Nanobody substitutions at the surface of a bacterial toxin

The target is a toxin from Pseudomonadota, or possibly one domain of it.

Target sequence: MSSPNNYELIITDPARDDLGAIAAYTFTKWGEEQSTKYTEGLYKTIVNIANDPDTGKSRYGVPKVIKGRKSGRHVIFFRIIGQIIFIMRILHESMDHGRHL

Starting nanobody, numbered sequentially along its chain: EVQLVESGGGLVQAGDSLRLSCTASGRTLDWYTVAWFRQAPGKEREFVSVINRLFGTTDYADSVRGRFSISADSAKNTVYLQMNSLKPEDTAVYYCAVSKSLRKGGSVRVEEVDHWGQGTQVTVSS

All structures here are computer models, and all effects on binding are predicted from them, not measured.

1. Binder L102, in the CDR3 loop, makes a backbone-to-backbone hydrogen bond with target L9 and rests against target L9 and I11. Suppose someone swapped in L102->Y. Would that be an upgrade for binding? Result: No, a predicted downgrade from the starting design. Tyrosine keeps those contacts, but binder R27 loses contact with target R16, and binder E112 comes near the likewise negative target E8. The larger ring may shift the surrounding loops unfavorably.

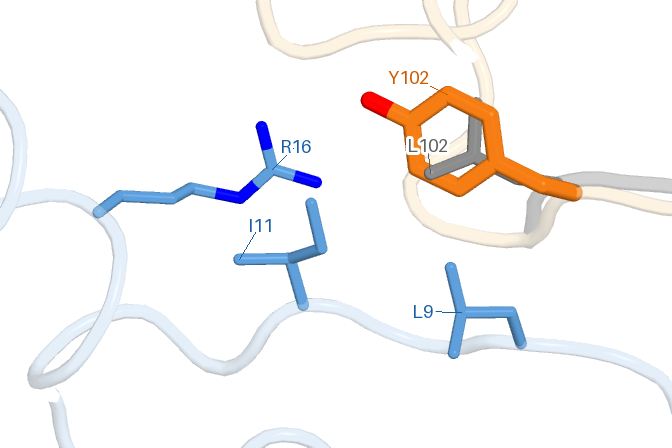
L102->Y beside target L9, I11 and R16, with the old side chain gray, the new one orange and target residues blue. Dashes in these pictures mark polar contacts in a single prediction; the discussion ignores those that don't recur across predictions.

2. Binder L54, in CDR2, lies against target Y43, I46 and V47, while binder L102 meets target L9 and I11. What happens to binding in the candidate with L54->I and L102->Y? Result: It likely goes down. Binder I54 reaches only target Y43, and binder W31 loses target I11. Binder Y102 adds a hydrogen bond to target R16, apparently too little to offset the side effects that recur from candidate 1.

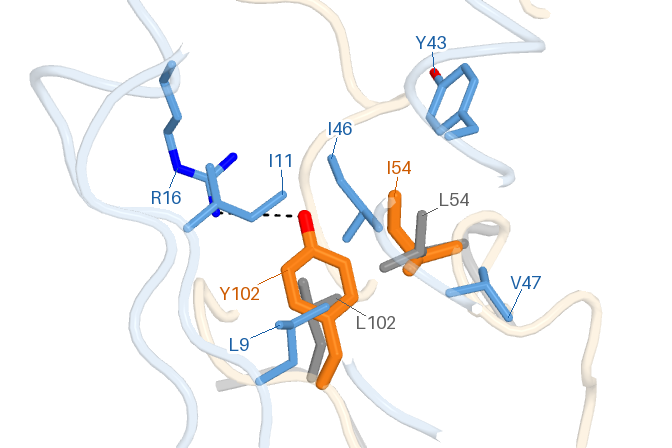
L102->Y and L54->I among target L9, I11, R16, Y43, I46 and V47.

3. Binder W31, in CDR1, nestles against target I11, L19 and Y43, with a backbone hydrogen bond to target R16. What is the consequence for target engagement of combining W31->Y with L54->I and L102->Y? Result: Probably much weaker engagement. Binder Y31 holds on to target R16 and Y43 but misses I11 and L19. In this combination, the smaller ring may leave a hydrophobic patch poorly covered.

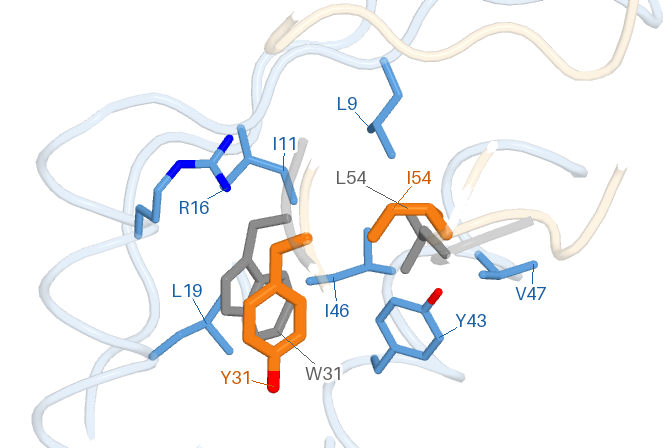
W31->Y and L54->I near target residues including I11, R16, L19 and Y43.

4. Following binder L102 on the target's L9 strand, binder R103 leans on target E8 and binder K104 hydrogen-bonds to target N51. Relative to the running best, would L102->F, R103->F and K104->L be expected to raise or lower binding? Result: Lower it sharply, most likely. The candidate has no reliable modelled position on the target, so its contacts are unknown. Replacing two charged side chains with greasy ones may be a poor match for these polar partners.

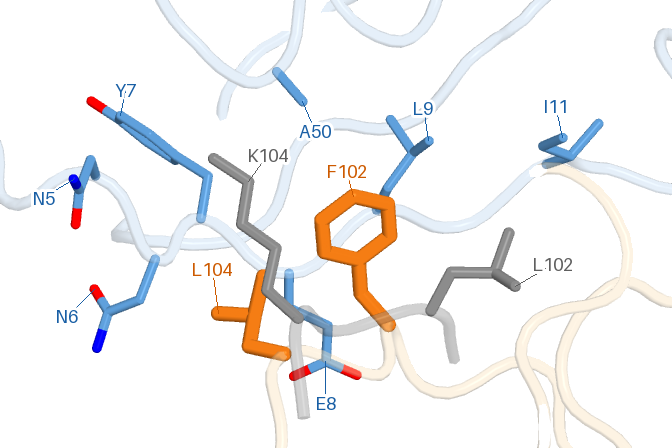
L102->F and K104->L laid onto the earlier design's pose, near target N5 through L9, I11 and A50.

5. Binder L54 touches Y43, I46 and V47 on a target helix. Suppose someone swapped in L54->I alone. Would that be an upgrade for binding? Result: Yes, a predicted upgrade, and it becomes the running best. Binder I54 keeps only target Y43, while binder W31 gains target I46. Isoleucine branches closer to the backbone and may help its neighbors settle, although the contacts, some of them lost, do not clearly explain the gain. This also points to L102->Y as the liability in candidate 2.

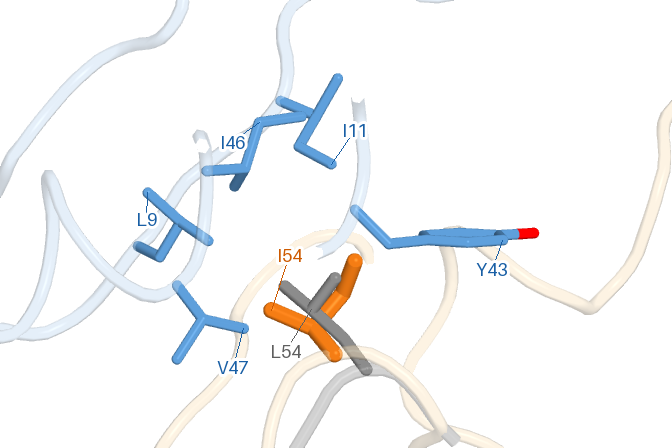
L54->I beside target L9, I11, Y43, I46 and V47.

6. Binder Y32, in CDR1, lies against target R16. What happens to binding in the Y32->L candidate? Result: It likely goes down steeply. Leucine finds no lasting contact, binder W31 loses target I46, and binder R27 sits near the similarly positive target R16. A flat aromatic ring can interact favorably with arginine's charged end, a role leucine probably cannot fill.

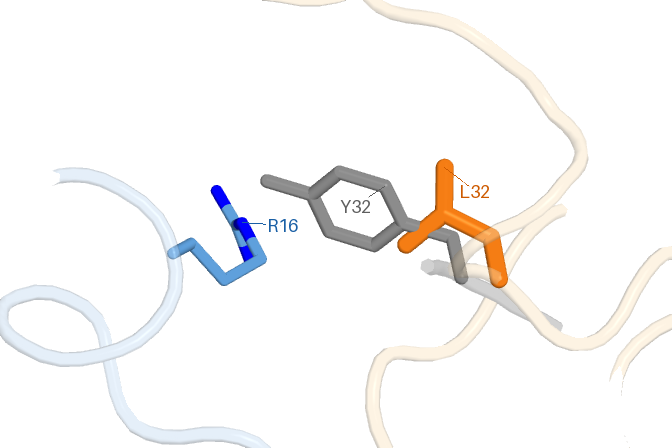
Y32->L next to target R16.

7. Binder R27 touches target R16 and forms a salt bridge with target D17, while binder K100 forms one with target D13. What consequence would R27->H and K100->E have for target engagement? Result: Probably much weaker engagement. Binder H27 only grazes the target. Binder E100 pairs with target R16 but also sits near negative D13, and binder W31 loses its backbone hydrogen bond to target R16. The new salt bridge seems not to repay the repulsion and lost bonds.

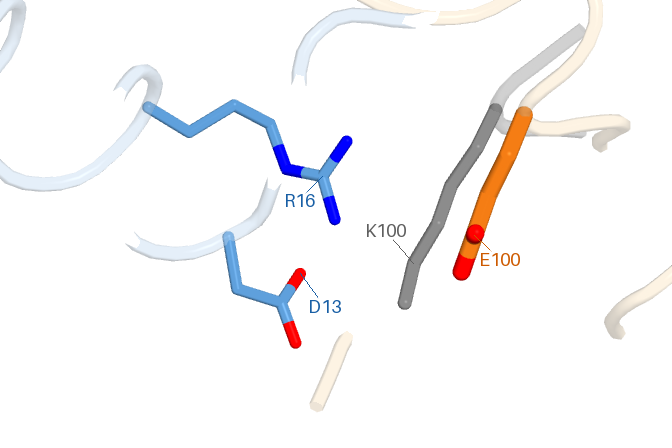
K100->E with target D13 and R16.

8. In the running best, binder R53 in CDR2 forms a salt bridge with target E40, and both touches and hydrogen-bonds to target Y43. Would R53->K be expected to raise or lower binding? Result: Neither; it would likely leave binding about unchanged, and arginine stays. Lysine keeps only the packing against target Y43, suggesting that the polar bonds add little, or that a nearby positive charge is enough.

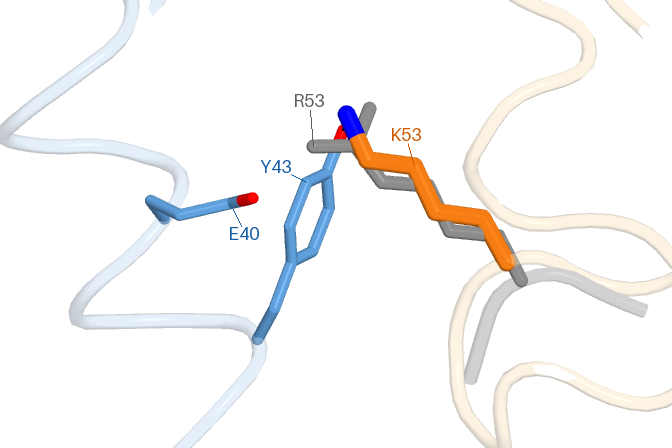
R53->K beside target E40 and Y43.

9. Suppose someone swapped in R53->P at that same binder position facing target E40 and Y43. Would that be an upgrade for binding? Result: No, a large predicted downgrade. Proline makes no persistent target contact. Since lysine is tolerated, the cost may come from losing a long, positive side chain beside target Y43, or from proline constraining the loop's backbone.

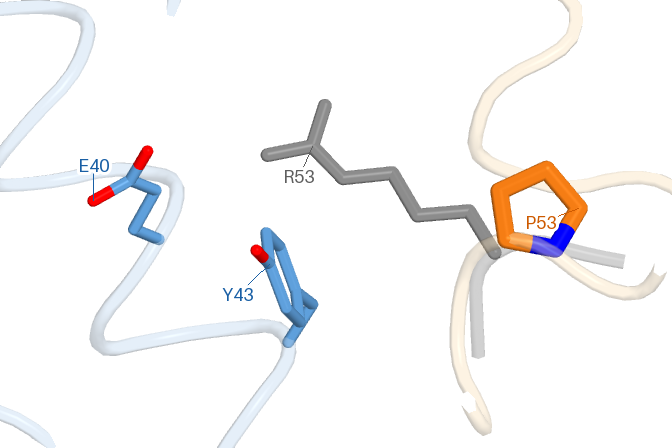
R53->P beside target E40 and Y43.

10. Binder R53 engages target E40 and Y43, binder F55 rests on target L9 and A50, and binder S101 hydrogen-bonds to target E8. What happens to binding with R53->N, F55->V and S101->G? Result: It likely goes down a great deal. No dependable bound arrangement emerges. Shrinking three contacting side chains may remove support from both CDR2 and CDR3, but their separate effects are unknown.

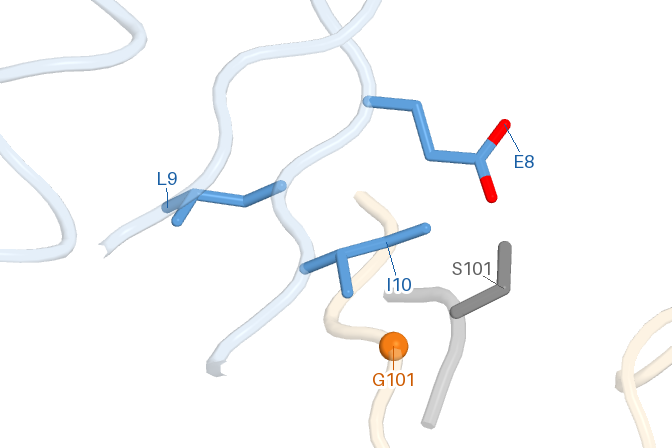
S101->G alongside target E8, L9 and I10.

11. In CDR1, binder R27 contacts target R16 and D17, and binder T28 has no steady partner. Binder W31 touches target I11, L19, Y43 and I46, with a backbone hydrogen bond to R16. What would R27->S, T28->N and W31->Y mean for target engagement? Result: Probably stronger engagement, and all three join I54 in the running best. Binder S27 gives up the salt bridge to target D17, and binder N28 remains unengaged. Binder Y31 lies against target R16, L19 and Y43 and hydrogen-bonds to the backbone of target G20. Binder Y32 gains a hydrogen bond to target R16, while binder I54 and F55 pick up target I11 and V47, respectively. The loops may seat better as a whole. The contrast with candidate 3 suggests that tyrosine's value at position 31 depends on the accompanying residues.

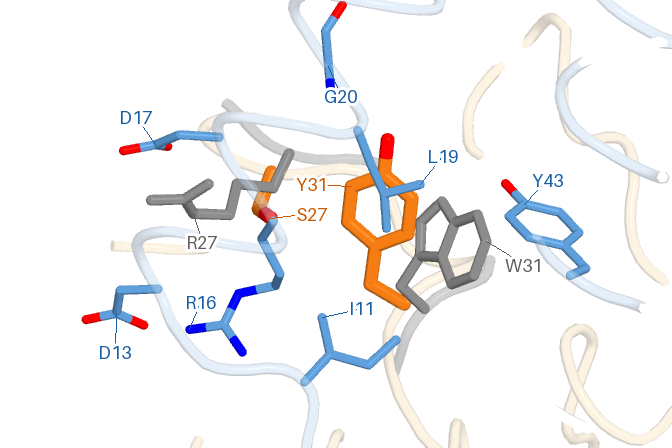
W31->Y and R27->S among target I11, D13, R16, D17, L19, G20 and Y43.

12. Binder Y31 bonds to the backbone of target G20, and binder K100 now sits near the like charge of target R16. Relative to the running best, would Y31->H and K100->S be expected to raise or lower binding? Result: Lower it, most likely. Histidine keeps the ring's packing but hydrogen-bonds to target Y43 instead of G20, and binder D30 loses its own bond to that tyrosine. Binder S100 only brushes the target. The rearranged hydrogen bonds may outweigh any relief from repulsion.

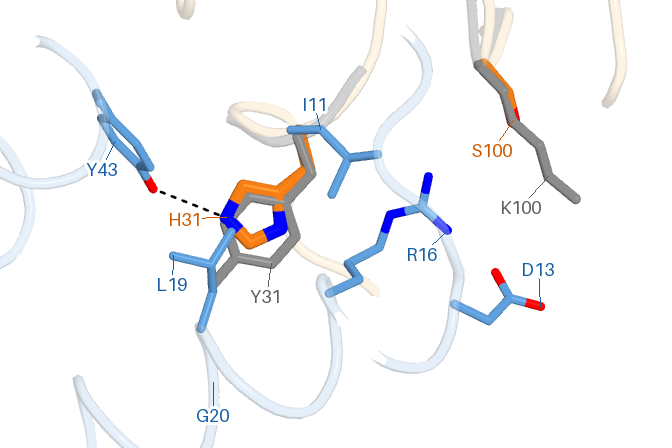
Y31->H and K100->S with target I11, D13, R16, L19, G20 and Y43.

13. Besides bonding to target G20, binder Y31 rests on target R16, L19 and Y43. Suppose someone swapped in Y31->F. Would that be an upgrade for binding? Result: No, a large predicted downgrade. The ring keeps its packing, but the bond to target G20 disappears and binder D30 lets go of target Y43. Only a hydroxyl group differs, so that group probably anchors this part of CDR1.

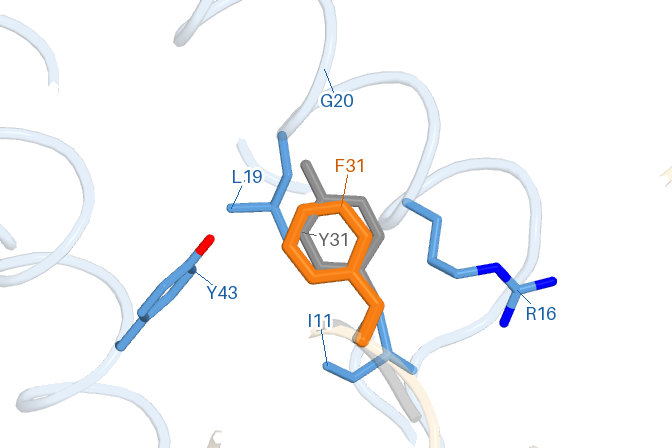
Y31->F among target I11, R16, L19, G20 and Y43.

14. Binder Y31 still occupies the site formed by target R16, L19, G20 and Y43. What happens to binding in the Y31->K candidate? Result: It likely drops sharply. The nanobody cannot be placed on the target with confidence. Plausibly, a flexible positive side chain is ill suited to a partly hydrophobic site bordered by arginine.

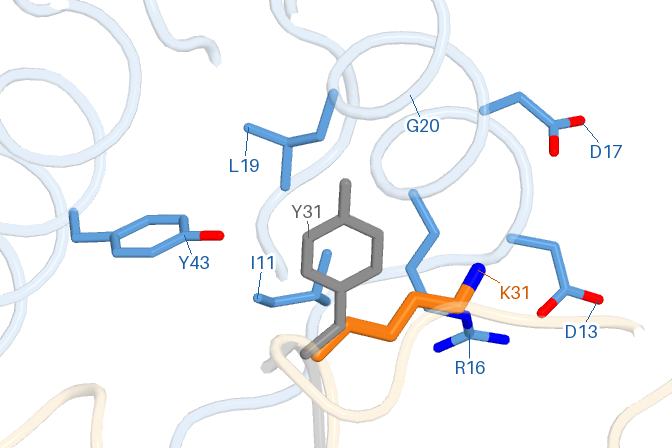
Y31->K laid onto the earlier design's pose, near target residues including R16, L19, G20 and Y43.

15. Binder F55, in CDR2, covers target L9, V47 and A50. What is the consequence of F55->Q for target engagement? Result: Probably weaker engagement. Glutamine only skims these residues and target Y7, and binder I54 loses target I11. A polar amide is presumably a poor replacement for a broad ring on this nonpolar patch.

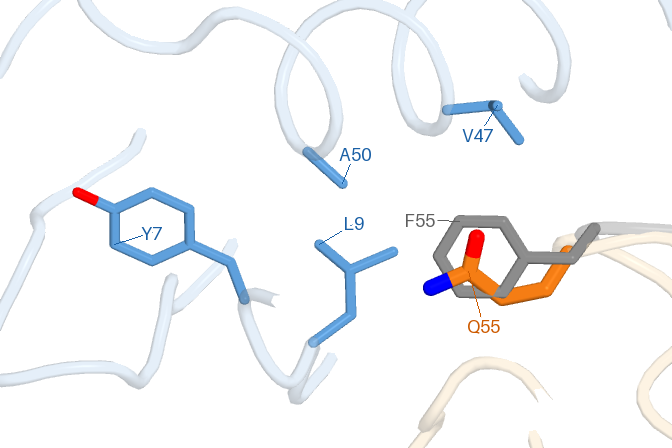
F55->Q beside target Y7, L9, V47 and A50.

16. In CDR3, binder K100 lies near positive target R16, and binder S101 touches and hydrogen-bonds to target E8. Relative to the running best, would K100->I and S101->H be expected to raise or lower binding? Result: Raise it, most likely, and both are carried forward. Binder I100 settles against target I10, binder H101 preserves both interactions with target E8, and binder R103 gains a salt bridge to that glutamate. Exchanging repulsion for hydrophobic contact plausibly helps, as may the new bridge, though neither substitution is tested alone.

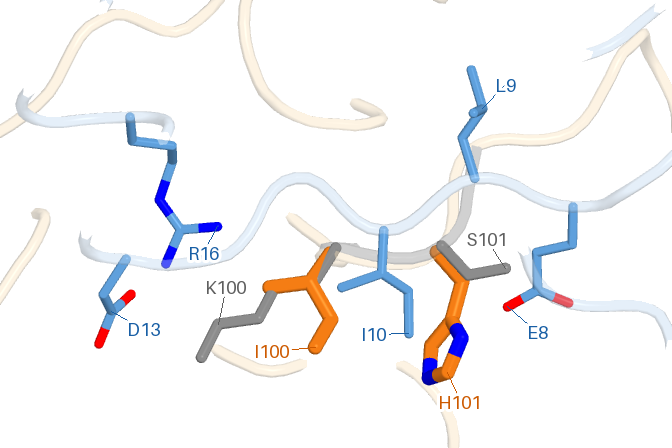
K100->I and S101->H along target E8, L9, I10, D13 and R16.

17. Binder Y31 sits among target R16, L19, G20 and Y43, and binder L102 lies on target L9 and I11. Suppose someone swapped in Y31->K and L102->Y. Would that be an upgrade for binding? Result: No, a large predicted downgrade. The modelled complex is too uncertain to show contacts. Each substitution is unfavorable alone in an earlier candidate, and the revised CDR3 apparently does not rescue the pair.

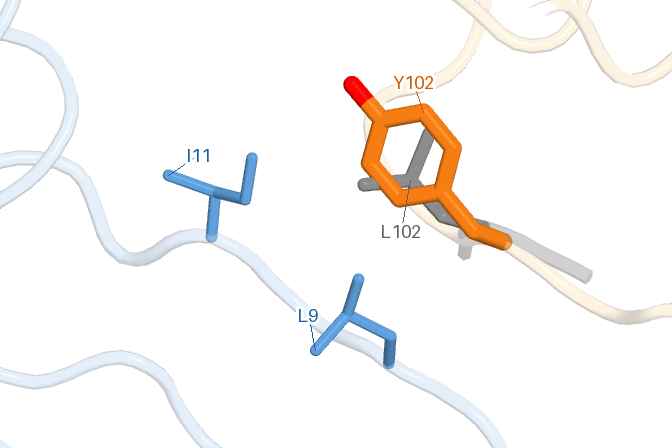
L102->Y next to target L9 and I11.

18. Binder S27 grazes target R16, binder Y32 rests on and hydrogen-bonds to that arginine, and binder I100 touches target I10. What happens to binding with S27->N, Y32->F and I100->V? Result: It likely stays put, and the running best is unchanged. Binder N27 remains peripheral, binder F32 keeps the packing without the hydrogen bond, and binder V100 still reaches target I10. Taken with candidate 6, this suggests that the ring at position 32 matters more than its hydroxyl.

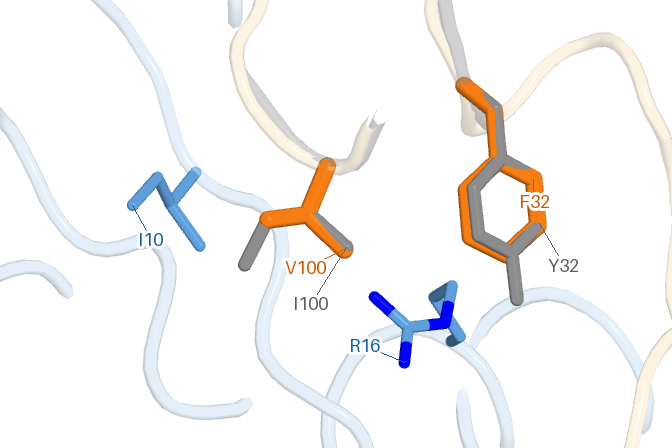
I100->V and Y32->F with target I10 and R16.

19. Binder D30 touches and hydrogen-bonds to target Y43, while binder I100 meets target I10. What would D30->T and I100->S mean for target engagement? Result: Probably weaker engagement. Threonine still touches target Y43 but loses the hydrogen bond. Serine trades target I10 for a bond to target R16, and binder Y31 loses its bond to target G20. Looser CDR1 anchoring and reduced hydrophobic contact could both contribute.

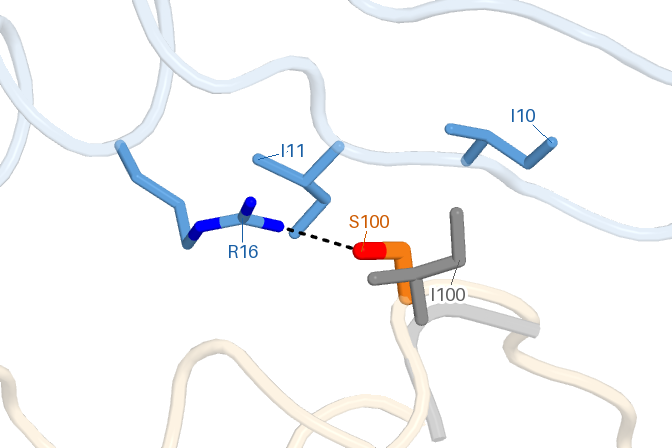
I100->S near target I10, I11 and R16.

The best design overall is candidate 16, which is predicted to bind far better than the starting nanobody. It carries R27->S, T28->N, W31->Y, L54->I, K100->I and S101->H.

Final sequence: EVQLVESGGGLVQAGDSLRLSCTASGSNLDYYTVAWFRQAPGKEREFVSVINRIFGTTDYADSVRGRFSISADSAKNTVYLQMNSLKPEDTAVYYCAVSIHLRKGGSVRVEEVDHWGQGTQVTVSS

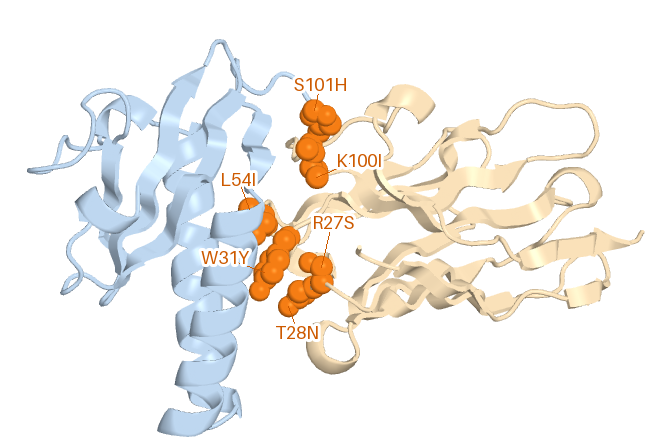
The final complex, with the target pale blue, the binder pale orange and side chains that differ from the start as orange spheres.

The predictions favor a binder that covers this target's hydrophobic surface and secures it with well-placed hydrogen bonds. In the final CDR1, that means tyrosine at 31, with its ring against target R16, L19 and Y43 and a hydrogen bond to the G20 backbone. It also means an aromatic ring at 32 beside target R16, and probably aspartate at 30 to bond with target Y43. In CDR2, they favor arginine or lysine at 53, isoleucine at 54, and phenylalanine at 55 over target L9, V47 and A50.

In CDR3, the favored pattern is isoleucine or valine at 100 against target I10, a hydrogen-bonding residue such as histidine at 101 beside target E8, and leucine at 102, whose backbone pairs with target L9. Binder R103 and K104 supply polar partners for target E8 and N51.

The predictions disfavor phenylalanine or lysine at binder position 31, leucine at 32, proline at 53, glutamine at 55 and tyrosine at 102. On the less direct evidence of combined substitutions, they also disfavor a charge at 100, where target D13 and R16 can repel either sign, and an entirely hydrophobic stretch from 102 to 104.